Target, an aspartyl-phosphate phosphatase Spo0E family protein from Bacillaceae: MKEKASYEKQQVQLEKLREKMVSAALTHGIHHPIVLHYSKQVDAKHNLLMEMAKEQKVNSNLTDCQMV

Starting binder, a 121-residue nanobody: QVQLQESGGGLVQAGGSLRLSCAASRSISNILSLNWYRQPPGMQRELVATILDDDDTNYADSVKGRFTISRDRARNTVYLQMNSLKPEDTGVYYCNAMLDDEDSDDILDYWGQGTQVTVSS

Predicted starting complex, target first:
């Protein structure tokens, strides 16, 4: 339950970061340092979400292993 | 409205250690991340370490095992412990706080002024 709530919060934050990155690129150009900064934060958050999704799937399988 | 102040930089010989501090002017909540960046001479700013609100951490490959990010919530301070320093770690180190502002549905992005780290061979 806690991990699922944290996953959804991280998803919302990722979407906000992507919006900031796109807006910065439109305003300043894709080579501007602020766009690079947001890009790095998007990458870090995305990688975290990918790892959380793998853990969530594994934990669900262990909990409901008889239910396939 | 949040001010970040770095300290702890300086000149150190290769193999040495430094601890950087970043003090926030007030308590900060709803963080997305607290980060250390560095800018080597003549190069672009690069992400070094990240700590998330749940204390999960992430590091650039070049500093894994040598650098540790941490925070003290009571003191509103973020630290970067830098061990086994190399000349290529030379640069200006910047503290960054990214906050999730629920009221404005926006991300607030605060930067310190930076602290110089110089590692001599």
């Amino acid at each position: 339950m806690k991990e699922k709530a944290s996953y959804e919060k991280q998803q919302v934050q990722l979407e906000k970061l992507r919006e900031k990155m796109v807006s910065a690129a439109l305003t300043h150009g894709i080579h501007h340092p602020i766009v690079l900064h947001y890009s790095k934060q998007v990458d870090a958050k995305h990688n975290l979400l990918m790892e959380m999704a793998k853990e969530q799937k594994v934990n669900s399988n262990l909990t409901d292993c008889q239910m396939v | 409205q949040v001010q970040l102040q770095e300290s702890g930089g300086g000149l150190v010989q290769a193999g040495g250690s430094l601890r950087l501090s970043c003090a926030a002017s007030r308590s900060i909540s709803n963080i997305l991340s607290l980060n250390w960046y560095r800018q080597p001479p003549g190069m672009q700013r690069e992400l070094v370490a990240t700590i998330l609100d749940d204390d999960d951490t992430n590091y650039a490959d070049s500093v894994k095992g040598r650098f540790t990010i941490s925070r003290d919530r009571a003191r509103n301070t973020v630290y970067l412990q830098m061990n086994s320093l190399k000349p290529e770690d030379t640069g200006v180190y910047y503290c960054n706080a990214m906050l999730d502002d629920e009221d404005s549905d926006d991300i607030l992005d605060y930067w310190g002024q930076g602290t110089q780290v110089t590692v001599s061979s």

The site is a helical surface that mixes lysines and glutamines with hydrophobic side chains. Target Q41 hydrogen-bonds to binder S33, N35 and Y37, while target H37 meets binder Y37, M98, D109 and W111. The nanobody's CDR3 loop lies against target K16, L17 and K20, CDR1 touches target Q13, and CDR2 reaches target L48. Numbering is sequential along each chain and follows no antibody scheme.

All structures and binding effects here are computed, not measured. Each mutant is built on the baseline, the best design up to that point.

Engineered into the starting design, N35D and T50V are predicted to loosen binding. Binder N35 hydrogen-bonds to target Q41, which binder T50 only grazes, and the mutant has no reliable pose. Aspartate lacks asparagine's hydrogen-bond donor, which may matter here, although valine could also contribute.

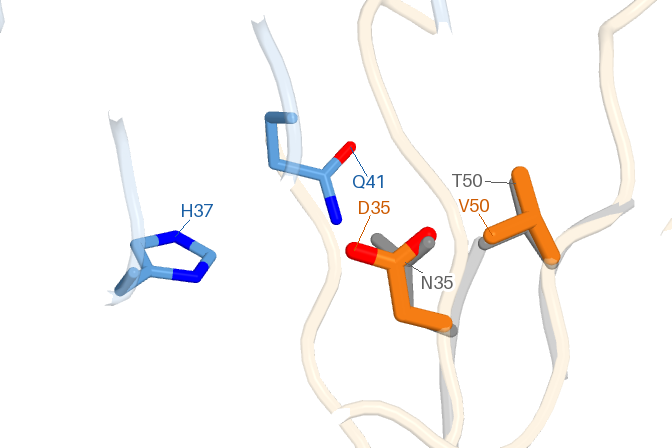
N35D and T50V laid onto the baseline pose, with old side chains in gray, new ones in orange, and target H37 and Q41 in blue. Each close-up shows one of several predicted models, with close polar atoms joined by dashes; some don't hold up in repeat predictions, and the text doesn't count them.

Binding-wise, the I107H and D109I mutant is predicted to be impaired. In the baseline, I107 rests on target K16, L17 and K20, and D109 hydrogen-bonds to target H37. The mutant cannot be placed with confidence. Histidine may suit the leucine and lysine stems poorly, and an isoleucine side chain cannot hydrogen-bond.

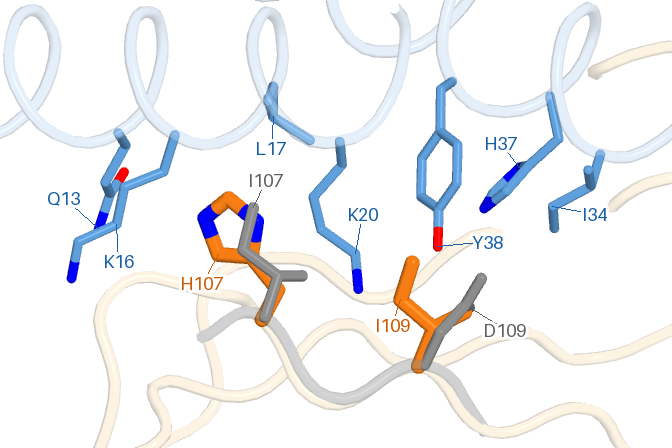
I107H and D109I laid onto the baseline pose, near target K16, L17, K20 and H37.

For I107R with D109E, the computed effect on binding is unfavorable. No clear pose emerges. Arginine would bring positive charge beside target K16 and K20, while glutamate keeps its predecessor's charge but may be too long for the bond to target H37.

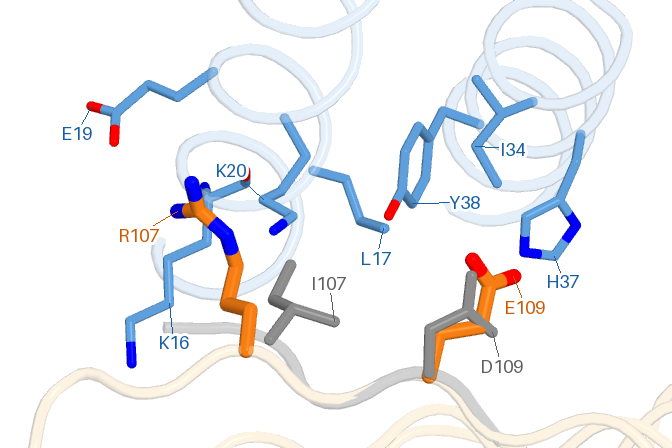
I107R and D109E laid onto the baseline pose, near target K16, E19, K20 and H37.

When L52P and D109E are applied, binding is expected to weaken. Binder L52 normally leans on target L48, and the mutant's placement is uncertain. Proline could cost that contact or distort CDR2, but the longer acid facing target H37 is again a suspect.

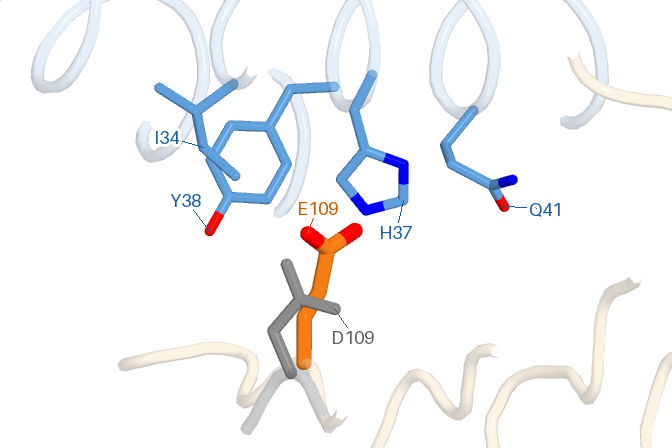
D109E laid onto the baseline pose, with target I34, H37, Y38 and Q41.

Once L52I and N58A are introduced, the nanobody becomes a tighter binder in the prediction. Where leucine touches target L48, isoleucine also reaches target A44 and K45. Binder D53 gains a hydrogen bond to target Q10, and binder D56 settles against target L48. Position 58 has no stable contact before or after, so a better fit of isoleucine to the helix is plausible, though an indirect role for alanine remains possible. Both mutations enter the baseline.

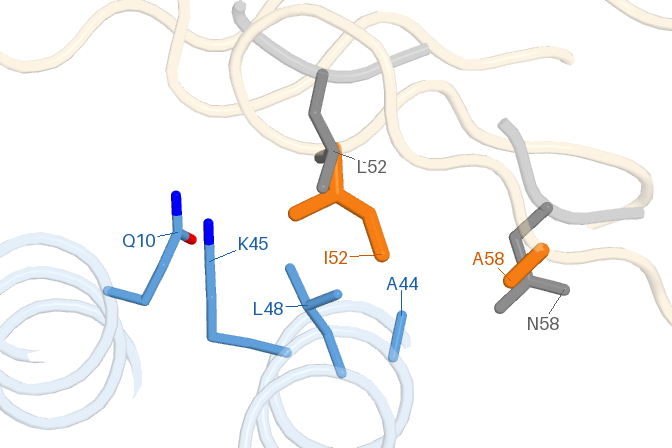
L52I and N58A, with target Q10, A44, K45 and L48.

Consider D106R with I107A. The pair is predicted to hurt binding. Baseline D106 forms a salt bridge with target K20, and I107 covers target K16, L17 and K20. The mutant has no dependable pose, perhaps because it both reverses a complementary charge and removes most of a hydrophobic side chain.

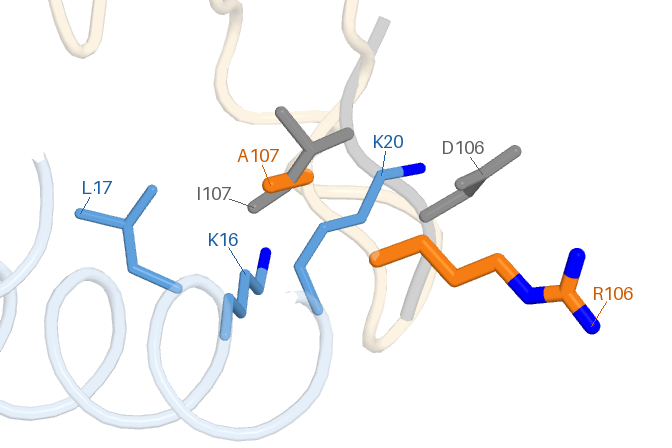
I107A and D106R, with target K16, L17 and K20.

Built into the baseline, L32I and D101S tighten modelled binding. Binder L32 touches target Q13, L17 and K45, whereas isoleucine keeps only Q13. Binder position 101 makes a backbone hydrogen bond to target K16 with either side chain. These contacts do not explain the gain. Both mutations are carried forward.

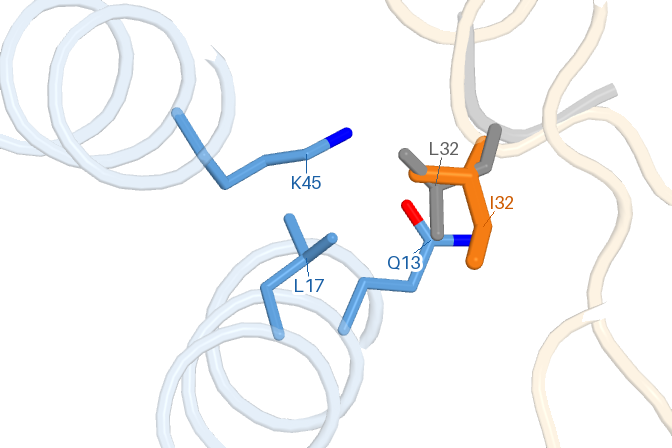
L32I, with target Q13, L17 and K45.

In predicted binding, the M98Q and D109E mutant is severely impaired. Binder M98 nestles among target L17, H37, Y38 and Q41, and binder D109 bonds to that same histidine. No trustworthy pose remains. Glutamine is close to methionine in size but may be too polar for this partly aromatic patch, though the effect cannot be separated from that of D109E.

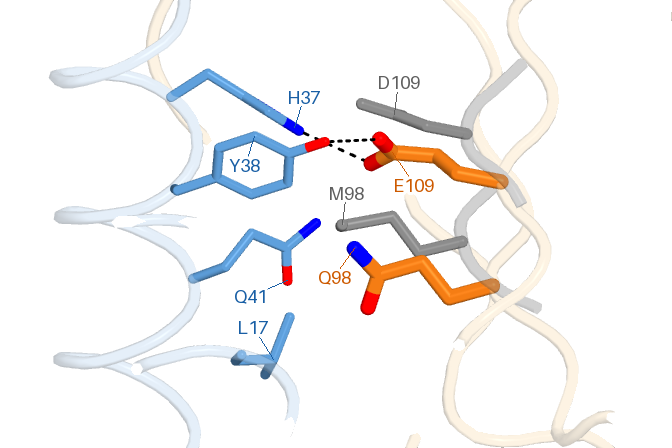
M98Q and D109E, with target L17, H37, Y38 and Q41.

For N35L with I107E, the predicted effect on binding is unfavorable. The nanobody adopts a different pose: its residue 35 leaves target Q41 for target K20, and its residue 107 merely brushes target K9. An acid might seem a match for target K16 and K20, but the shift suggests that the original pose needs nonpolar packing there, the hydrogen bond to target Q41, or both.

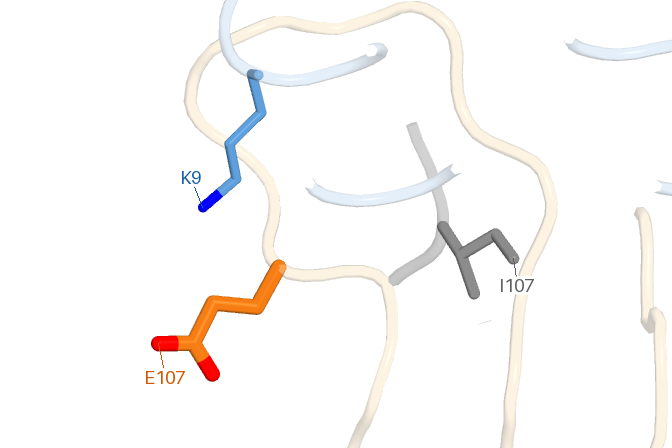
I107E near target K9, with the old binder laid onto the new pose.

When I32L and M98A are applied, binding is expected to weaken sharply. The mutant cannot be positioned reliably. I32L restores the starting residue beside target Q13, while alanine is probably too short to fill methionine's place among target L17, H37, Y38 and Q41.

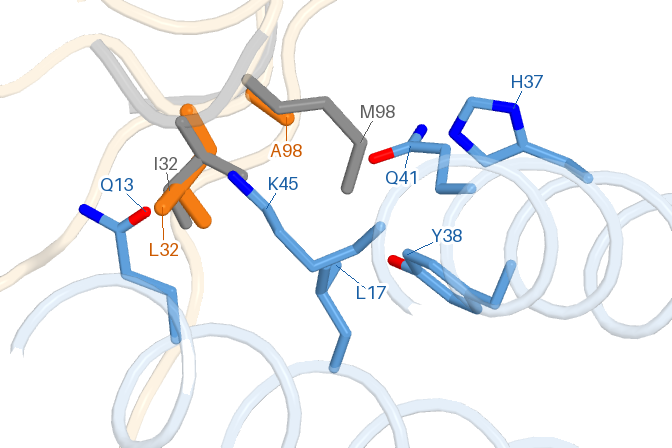
I32L and M98A, with target Q13, L17, H37, Y38, Q41 and K45.

Once D53P and I107T are introduced, the nanobody is modelled as a much weaker binder. The pose changes, with binder residue 53 giving up its hydrogen bond to target Q10 and landing on target H37. Threonine only skims target K16, where isoleucine spans K16, L17 and K20. A constrained CDR2 or a smaller, more polar residue in CDR3 could each be responsible.

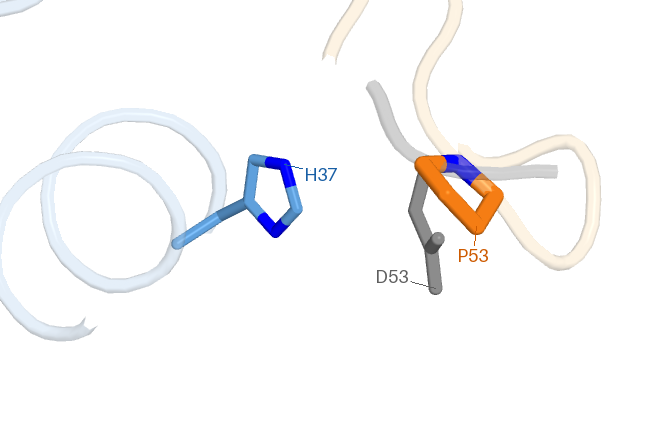
D53P near target H37, with the old binder laid onto the new pose.

Take I52D with M98A. Together they are predicted to hurt binding badly, and the pose is unresolved. Aspartate puts a charge where binder I52 meets the nonpolar target A44 and L48, and alanine removes methionine's reach toward target L17 and Y38. Two separate hydrophobic contacts probably suffer at once.

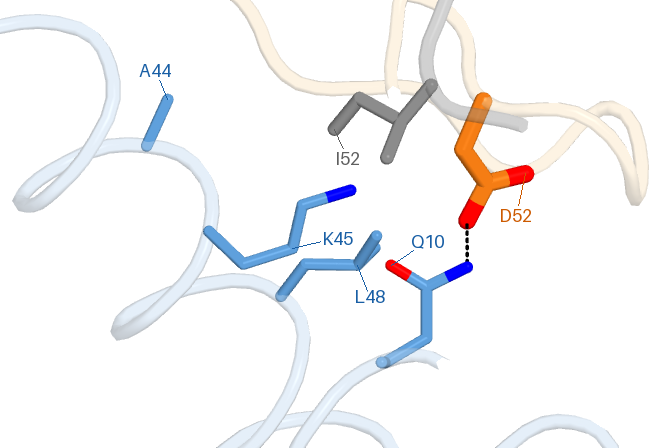
I52D, with target Q10, A44, K45 and L48.

Engineered into the baseline, D106W and D109N greatly loosen predicted binding. The original aspartates supply a salt bridge to target K20 and a hydrogen bond to target H37. The mutant has no convincing pose, which may reflect the loss of negative charge near a lysine-rich surface, the bulk of tryptophan, or both.

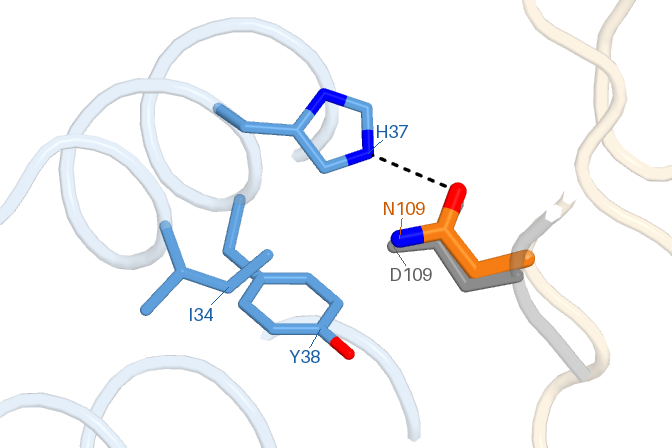
D109N, with target I34, H37 and Y38.

Binding-wise, the M98G and S101D mutant is computed to be heavily impaired. Glycine keeps none of methionine's contacts with target L17, H37, Y38 and Q41. Binder residue 101 retains its backbone bond to target K16, and binder D100 picks up contact with target Q13. The missing methionine is the likelier cause.

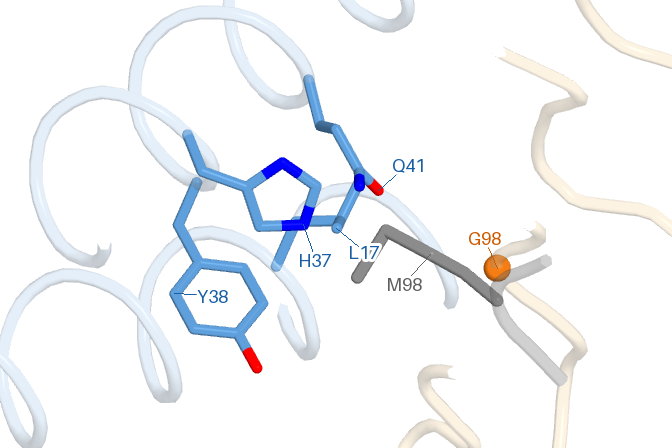
M98G, with target L17, H37, Y38 and Q41.

For D56R with S101D, the predicted effect on binding is favorable. Binder D56 sits against target L48, whereas the longer arginine lies along target M52 and forms a salt bridge with target E55. Binder residue 101 keeps its backbone bond to target K16, so arginine's reach and charge are the more plausible source of the gain.

Nearby contacts adjust too. Binder N30 gains a hydrogen bond to target K9, binder I31 gains a backbone bond to target Q13, and binder I32 reaches target L17. Meanwhile, binder I52 loses target A44 and binder D53 loses its bond to target Q10. Both mutations join the baseline, returning position 101 to its starting residue.

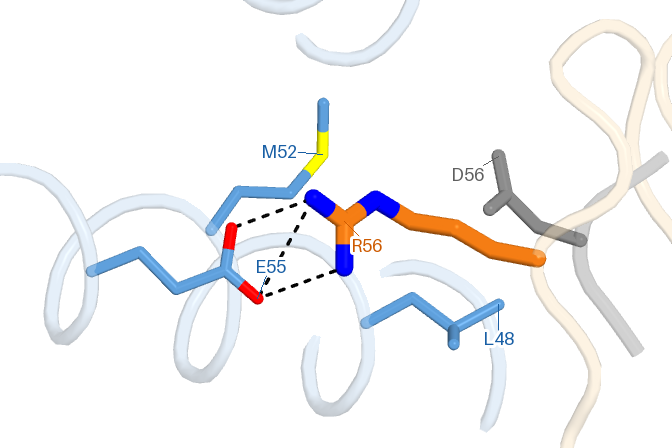
D56R, with target L48, M52 and E55.

When D54Y and D100Y are applied, binding is expected to weaken greatly. Binder residue 54 trades a hydrogen bond to target S6 for contact with target K2 and E3. Binder residue 100 loses its salt bridge with target K16 and scarcely reaches target V12 and Q13. The recent CDR1 contacts with target K9, Q13 and L17 disappear as earlier CDR2 contacts return. Aromatic bulk appears to be a poor substitute for one or both acids.

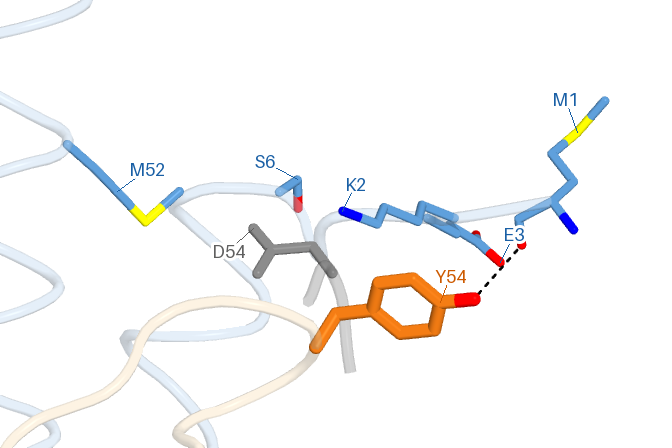
D54Y, with target M1, K2, E3, S6 and M52.

Once S104D and D106E are introduced, predicted binding is neither clearly tighter nor clearly weaker. Glutamate preserves the salt bridge with target K20, but both positions lose their backbone bonds to target K16, and binder N30 loses its bond to target K9. Binder D105 gains a salt bridge with target K16 and a backbone bond to target K20, while coming close to the like-charged target E19. Gains and losses seem to cancel, and the baseline stays as it is.

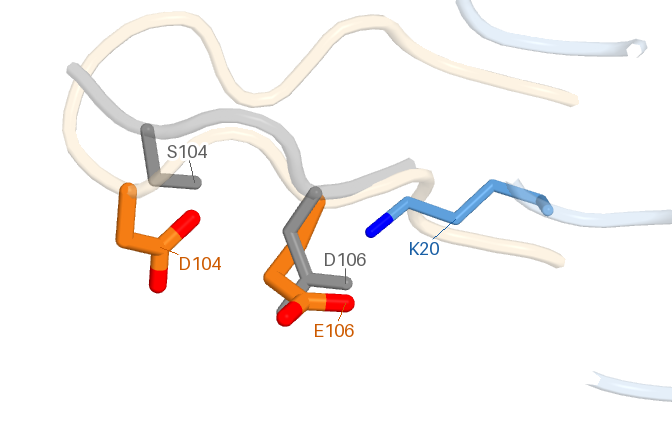
D106E and S104D, with target K20.

The best design overall carries L32I, L52I, D56R and N58A. It is predicted to bind far better than the starting nanobody, and its interface is modelled with confidence.

Final sequence: QVQLQESGGGLVQAGGSLRLSCAASRSISNIISLNWYRQPPGMQRELVATIIDDDRTAYADSVKGRFTISRDRARNTVYLQMNSLKPEDTGVYYCNAMLDDEDSDDILDYWGQGTQVTVSS

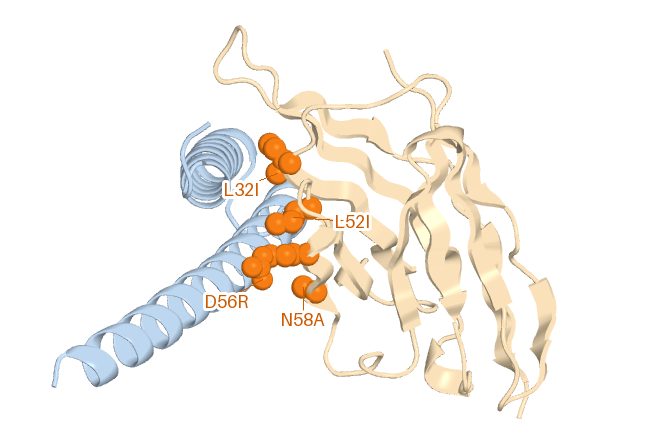
The final complex, with the target in pale blue, the binder in pale orange, and side chains that differ from the start as orange spheres.

Against this target, the predictions favor hydrophobic anchors flanked by polar partners. Binder M98 fills the patch at target L17, H37, Y38 and Q41, and binder I107 covers target K16, L17 and K20. Every mutant that replaces either fares worse. Isoleucines at binder positions 32 and 52 add packing at target Q13 and L48, which binder A58 also touches in the final design. Binder S33, N35, Y37 and D109 supply hydrogen bonds around target Q41 and H37.

The predictions also favor matched charges: acids at binder positions 53, 100 and 106 facing target K9, K16 and K20, and arginine at binder position 56 reaching target E55. Glutamate appears tolerated at binder position 106, whereas every mutant that alters binder D109 falls behind. The changes to avoid are shrinking the anchors or making them polar, putting proline into CDR2 or charge at position 52, replacing N35, and exchanging interface acids for large aromatics. Because every mutant carries two mutations, each preference for a single position remains an inference.